# Mutating a nanobody against acylphosphatase

The target is acylphosphatase: MKHLNITVKGRVQGVSYRAATKAVADQLGVKGFIRNEPGGDVFIEAEGDKLSLEMFLEWCHEGPEHANVNLVESHEGELKNYRNFEIVKKSL

The starting nanobody, numbered sequentially along its chain, is: QLQLVESGGGLVQAGGSMRLSCAASGSEDKPLNGWHRQAPGKQRELVAAILYEKTGYDDSVKGRFTISRDNTKNTVYLQMNSLKVEDTAVYYCARGPFSGNFEGYWGQGTQVTVSS

Co-folded model of the target and the binder:
Amino acid sequence: MKHLNITVKGRVQGVSYRAATKAVADQLGVKGFIRNEPGGDVFIEAEGDKLSLEMFLEWCHEGPEHANVNLVESHEGELKNYRNFEIVKKSL
Amino acid sequence: QLQLVESGGGLVQAGGSMRLSCAASGSEDKPLNGWHRQAPGKQRELVAAILYEKTGYDDSVKGRFTISRDNTKNTVYLQMNSLKVEDTAVYYCARGPFSGNFEGYWGQGTQVTVSS
Repeated sequence: MKHLNITVKGRVQGVSYRAATKAVADQLGVKGFIRNEPGGDVFIEAEGDKLSLEMFLEWCHEGPEHANVNLVESHEGELKNYRNFEIVKKSL
Repeated sequence: QLQLVESGGGLVQAGGSMRLSCAASGSEDKPLNGWHRQAPGKQRELVAAILYEKTGYDDSVKGRFTISRDNTKNTVYLQMNSLKVEDTAVYYCARGPFSGNFEGYWGQGTQVTVSS
């Protein structure tokens, strides 16, 4: 069980990226959240087993049809033990 | 309603090969298909998965196991080569989601025993 902090850069807002990503996370059992950032990035916290996170991260590089993903950055972080994967509507 | 039936397990010598099959009946098509295993005294672990057209493997089986899908037969396979005693487990096919907090579809399991 690992925790990743992920930043997705590109044309990734307004293209259903968050909804598509939640669907993939729910299938893989990845927990955490996804939100749009000021400036156009998408930020994700993702927790899961190694194989599930590898497949999830591969998805993040691809995104849905109308997205254009330029860069995916990830860093391990401390487990927060999220119980679900949720779309956050606003930055804090 | 989706039902999954595994077949193809049994006894095999170390270094041998075996193919497991997971036949599905029912109307639901799920994008995530996978194989889990549970050895005695261990937790069930995901060893191979297909999500849409992408495959993933646990490091312990990478290069030895291959997951594949035949949509015309609604069947998912696990080809296991170069089997090791450590691969001894009950193998379950599943269709997603795989989360413990969400309902998925699971087979009854098939025993694979690898003898030295």

All structures and outcomes here are computed predictions, not laboratory measurements.

## N101D

Q: What does N101D do by adding a negative charge to the binder's CDR3?

A: It is predicted to be harmless, and the parent sequence stays. Neither asparagine nor aspartate makes steady contact with the target, so the charge has no evident partner.

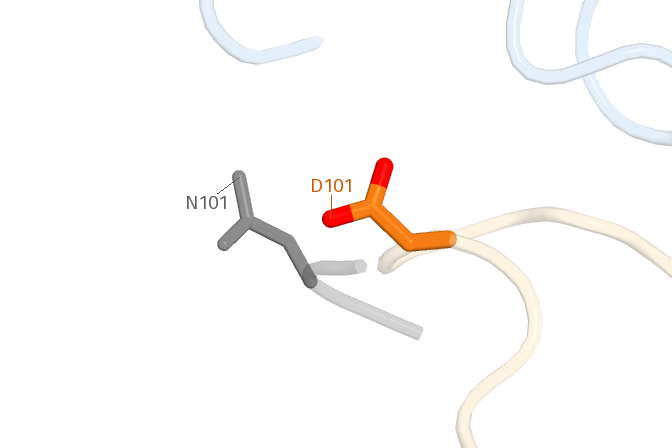
N101D, with the old side chain in gray and the new in orange; target residues, otherwise blue, are too distant to draw. Each close-up shows one of several predicted models, with close polar atoms joined by dashes; the text follows the consensus of the predictions, so the two can differ.

## F98L

Q: How does F98L, an exchange of aromatic for aliphatic in CDR3, fare?

A: It is expected to enhance affinity and joins the parent sequence. Leucine keeps the backbone hydrogen bond to target Q27 and adds contact with target L28, while binder L51 gains contact with Q27. The smaller side chain may settle more easily against this hydrophobic spot.

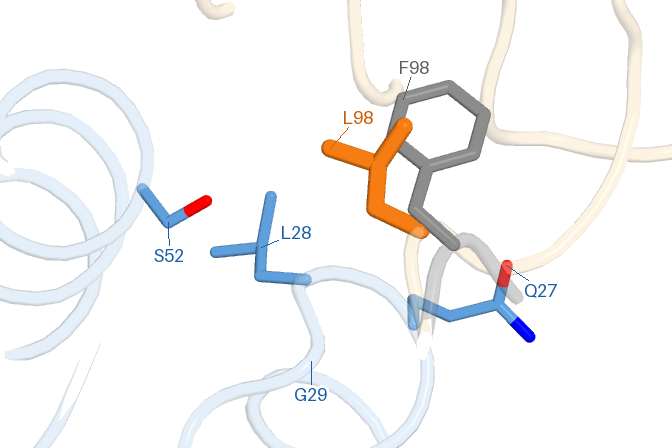
F98L beside target Q27, L28, G29 and S52.

## A49W

Q: What follows when A49W puts tryptophan into CDR2?

A: The calculation strongly disfavors it, and alanine stays. Binder A49 rests against target M55, whereas the tryptophan candidate cannot be placed reliably. The ring may be too large for the space, though the uncertain structure cannot confirm this.

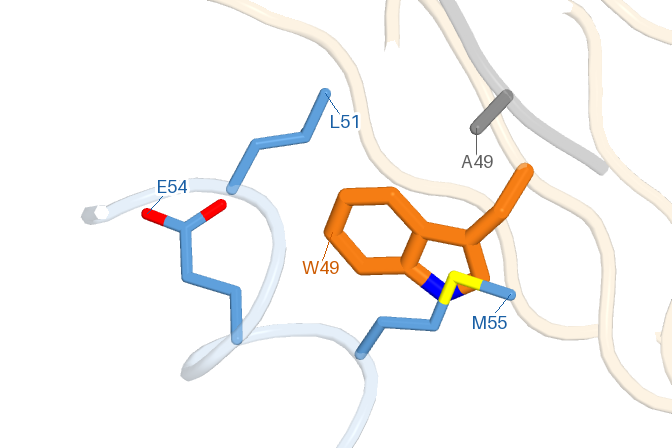
A49W with target L51, E54 and M55.

## Y57R

Q: How does the binder respond to Y57R in CDR2?

A: It is expected to be a much weaker binder, so the mutation is dropped. Both side chains only graze target L51. Tyrosine's faint contact with target E54 disappears, and binder L98 loses target L28. These small changes do not readily explain so large a decline.

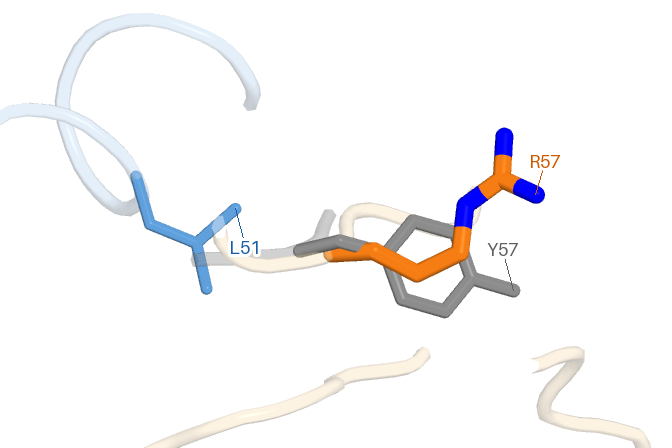
Y57R next to target L51.

## A49V

Q: What about valine at binder position 49, A49V?

A: The modelled interface holds about level, and the parent sequence is unchanged. Valine keeps target M55 and also reaches target L51, while binder L98 gains a backbone hydrogen bond to target G29. The site seems to have room for a small branched side chain without rewarding it.

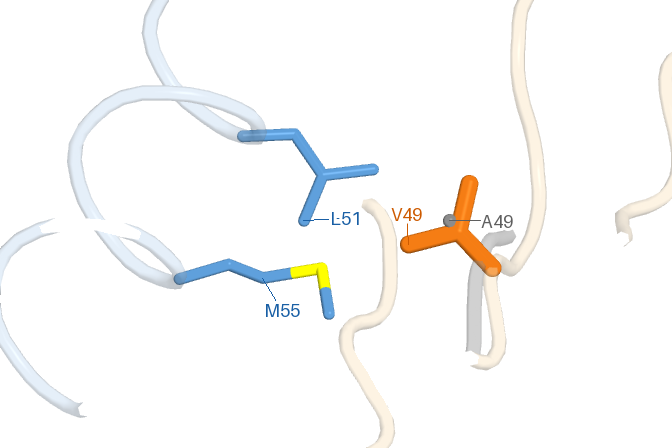
A49V with target L51 and M55.

## L32E

Q: What happens when L32E makes a CDR1 residue acidic?

A: The modelled interface deteriorates sharply, and leucine is retained. Both residues lie against target Q27, but binder P97 loses Q27 and binder K62 loses its salt bridge to target E54. A new contact from binder S99 to target G29 and a salt bridge from binder E103 to target K31 do not compensate. Partly burying a carboxylate is a plausible cost.

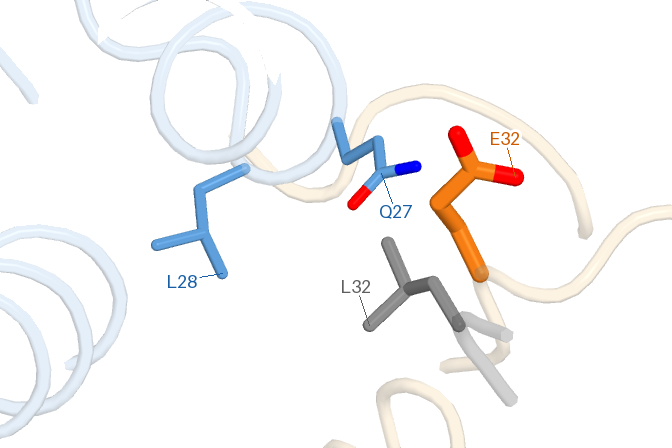
L32E beside target Q27 and L28.

## P97D/N101G

Q: How do the CDR3 mutations P97D/N101G fare together?

A: They are expected to reduce affinity and are not kept. Binder P97 leans on target Q27, whereas aspartate only brushes target A23, and binder position 101 still has no steady contact. The pose shifts: binder L51 trades target Q27 and L28 for W59, and binder K54 loses its salt bridge to target E62. Removing proline and adding glycine may loosen the loop, but neither can be blamed alone.

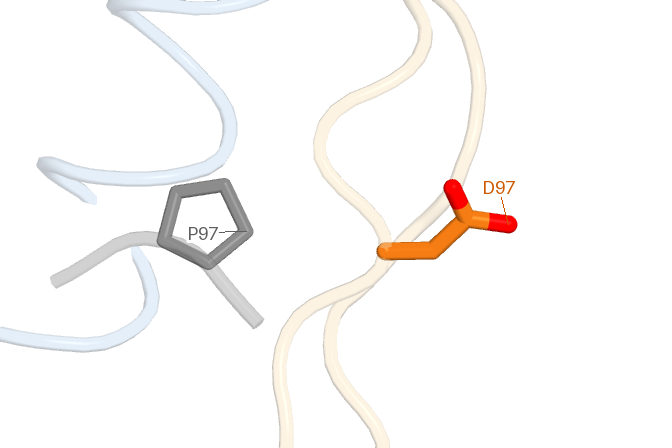
P97D, with the old binder overlaid on the new pose and no target residue near enough to draw.

## G96L

Q: What does G96L do by giving a CDR3 glycine a side chain?

A: This candidate is expected to be a much stronger binder and becomes the parent sequence. Glycine hardly reaches target Q27, while leucine nestles against target A23, V24 and Q27. Covering this largely nonpolar stretch of helix probably drives the gain.

The pose also shifts. Binder H36 gains a hydrogen bond to the backbone of target Q27, binder L51 moves from target Q27 and L28 to E58 and W59, and binder K54 gives up its salt bridge to target E62.

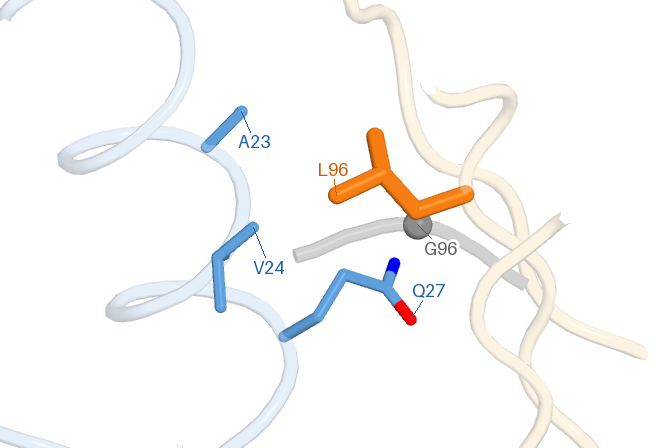
G96L with target A23, V24 and Q27, the old binder overlaid on the new pose.

## E28V

Q: What comes of removing a CDR1 charge with E28V?

A: Predicted affinity is about the same, and the mutation is left out. Neither side chain holds a contact with the target. Binder D59 gains contact with target K50, to no evident benefit.

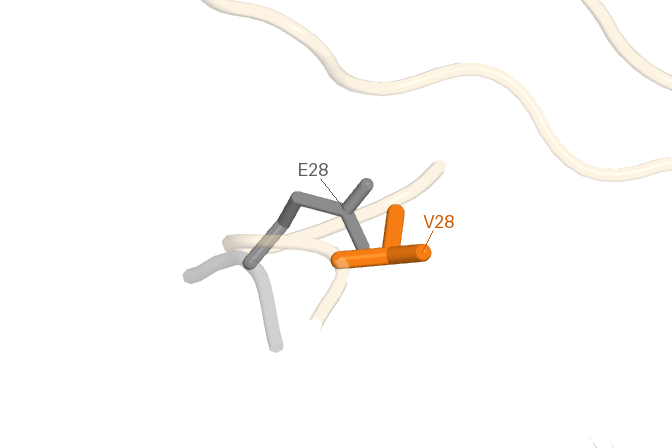
E28V, with no target residue close enough to show.

## Y57T

Q: How does threonine do at binder position 57, in Y57T?

A: It is predicted to be harmless, though tyrosine stays. Both residues merely skim target L51. The ring appears dispensable in this parent sequence, which suggests that arginine's earlier penalty comes from its charge or length.

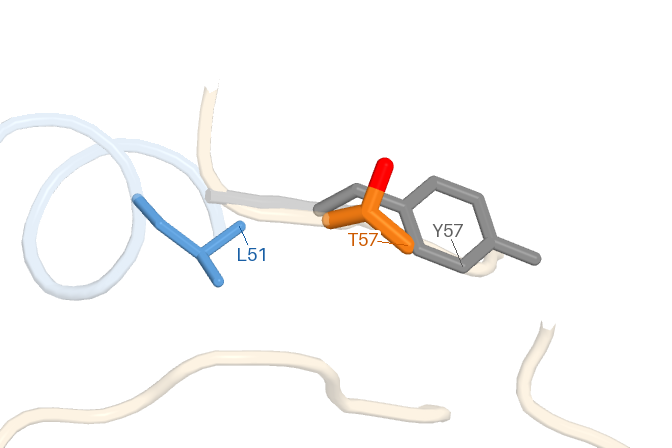
Y57T next to target L51.

## L32M/K54H

Q: What results from changing CDR1 and CDR2 together with L32M/K54H?

A: The calculation has no clear preference, so the parent sequence stands. Methionine keeps leucine's contacts with target V24 and L28 and adds Q27. Histidine keeps lysine's contact with target E58, adds M55 and hydrogen bonds to target E54. Methionine plausibly preserves the hydrophobic character of binder position 32, but the pair's extra contacts bring no predicted gain.

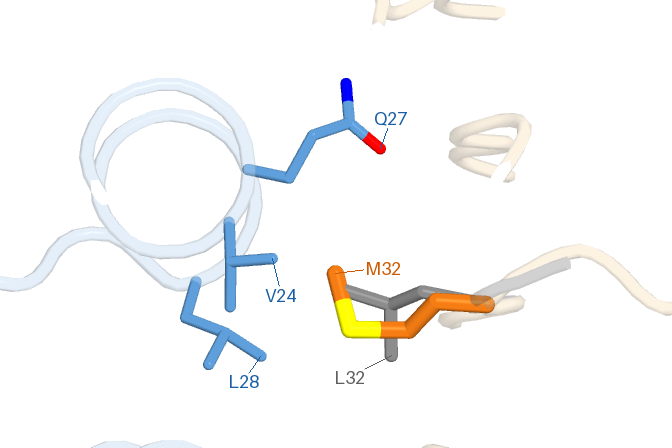
L32M among target V24, Q27 and L28.

## Y52N/L98V

Q: What is the effect of two smaller side chains, Y52N/L98V?

A: Affinity is expected to change little, and neither is adopted. At binder position 52, a hydrogen bond to target E62 replaces tyrosine's packing against it. Binder residue 98, which lies against target W59 in the current pose, stays there as valine, and binder F102 gains target S16. Each mutated position keeps its partner, which may explain the tolerance.

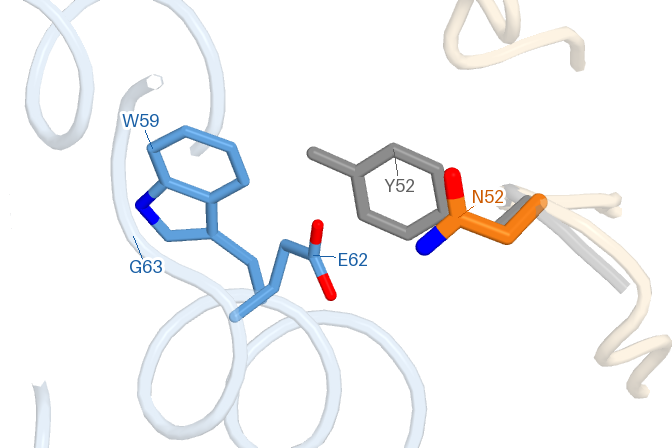
Y52N with target W59, E62 and G63.

## E28V/G104S

Q: How does the combination E28V/G104S compare with the parent sequence?

A: It comes out about even in the calculation and is not carried forward. Binder position 28 still lacks a steady contact. In CDR3, serine forms a hydrogen bond to target Q27, which glycine only grazes.

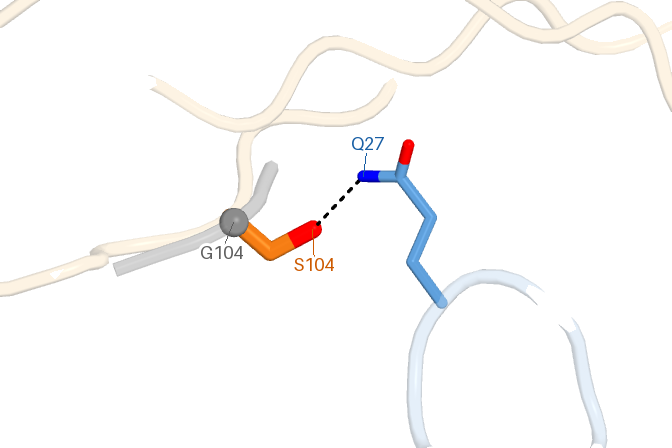
G104S, from the paired candidate, beside target Q27.

## G104S

Q: And what does G104S do alone?

A: It too is predicted to be neutral, and glycine stays. The hydrogen bond to target Q27 appears again. A polar group must give up bonds to water to make such a contact, which may leave little net gain.

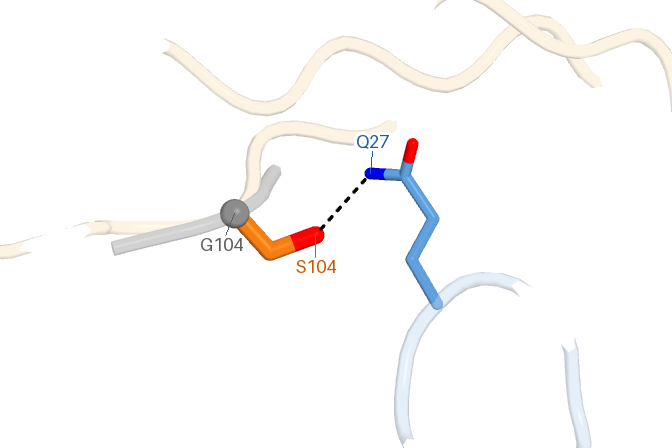
G104S alone, beside target Q27.

## K30F/N33S

Q: What do the CDR1 mutations K30F/N33S bring?

A: The modelled interface improves, and both enter the parent sequence. Neither position steadily touches the target before or after. Elsewhere, binder K54 gains a salt bridge to target E58, and binder F102 gains contact with target S16 and A19. An indirect effect on loop shape is possible, but the contacts do not reveal the mechanism or which mutation matters.

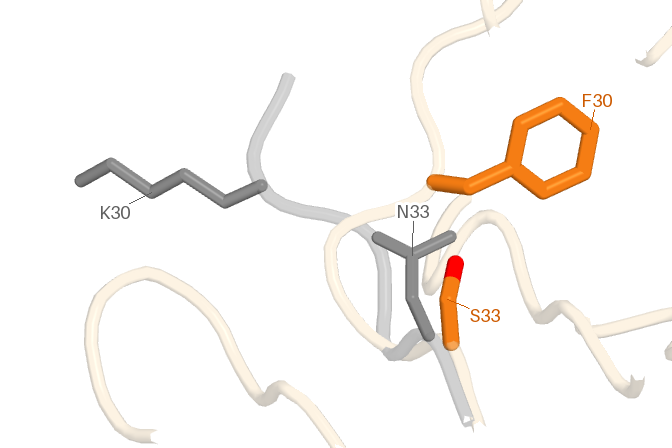
K30F and N33S, with no target residue near enough to draw.

## F102L

Q: What happens when F102L replaces a CDR3 ring with leucine?

A: Predicted affinity stays about level, and phenylalanine is retained. Leucine keeps target A19 and A20 but loses S16, while binder L98 gains target V24. Either hydrophobic side chain seems able to cover the two alanines.

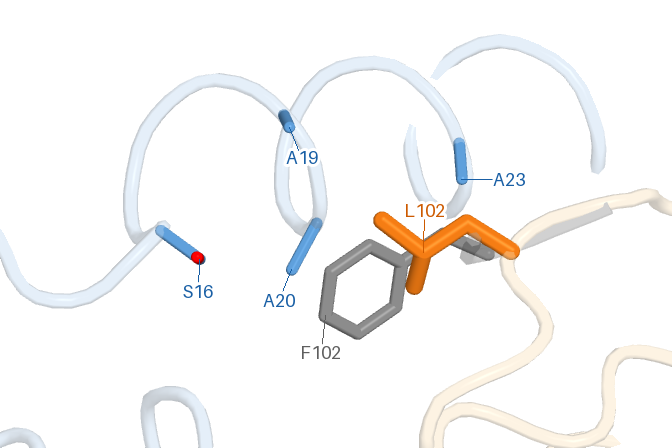
F102L with target S16, A19, A20 and A23.

## L96H

Q: How does histidine fare at binder position 96, in L96H?

A: It is predicted to be harmful, so leucine stays. Histidine still meets target A23 and Q27 but loses V24, and binder L32 loses target L28. A flat, polar ring probably matches this nonpolar surface less well than leucine does.

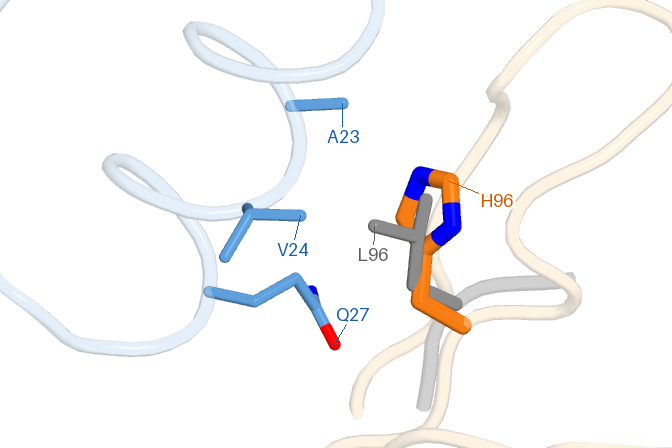
L96H with target A23, V24 and Q27.

## What the predictions favor

The best design carries K30F/N33S/G96L/F98L and is expected to be a much stronger binder than the starting nanobody: QLQLVESGGGLVQAGGSMRLSCAASGSEDFPLSGWHRQAPGKQRELVAAILYEKTGYDDSVKGRFTISRDNTKNTVYLQMNSLKVEDTAVYYCARLPLSGNFEGYWGQGTQVTVSS

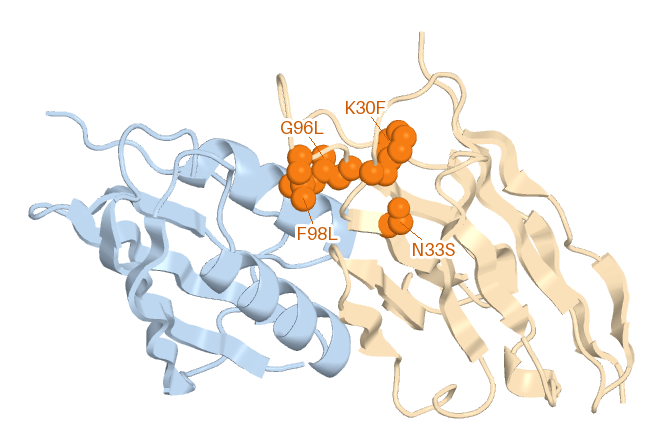
The final complex, with the target in pale blue, the binder in pale orange and the mutated side chains as orange spheres.

The predictions favor hydrophobic cover for the target helix bearing A23, V24, Q27 and L28. Leucine at binder position 96 is the clearest case, outperforming glycine and histidine. Binder position 32 suits leucine and tolerates methionine in a paired candidate, while position 102 accepts phenylalanine or leucine over target A19 and A20. Target Q27 is also held by hydrogen bonds from binder H36 and the R95 backbone, and by contact with binder W106.

Along the target helix from K50 to E62, the modelled interface mixes nonpolar and charged contacts. Binder L46 covers target L51 and S52, and a small residue at binder position 49, alanine or valine, meets target M55. Binder L51 and L98 lie against target W59, and binder Y52 against target E62. Salt bridges join binder K54 to target E58 and binder D59 to target K50. Away from direct contact, the binder pair F30 and S33 is favored.

In the binder, the calculations argue against great bulk at 49, glutamate at 32, arginine at 57, histidine at 96 and the P97D/N101G pair. Added hydrogen bonds bring little predicted benefit in themselves, and the largest gain comes from an aliphatic side chain reaching nonpolar target surface.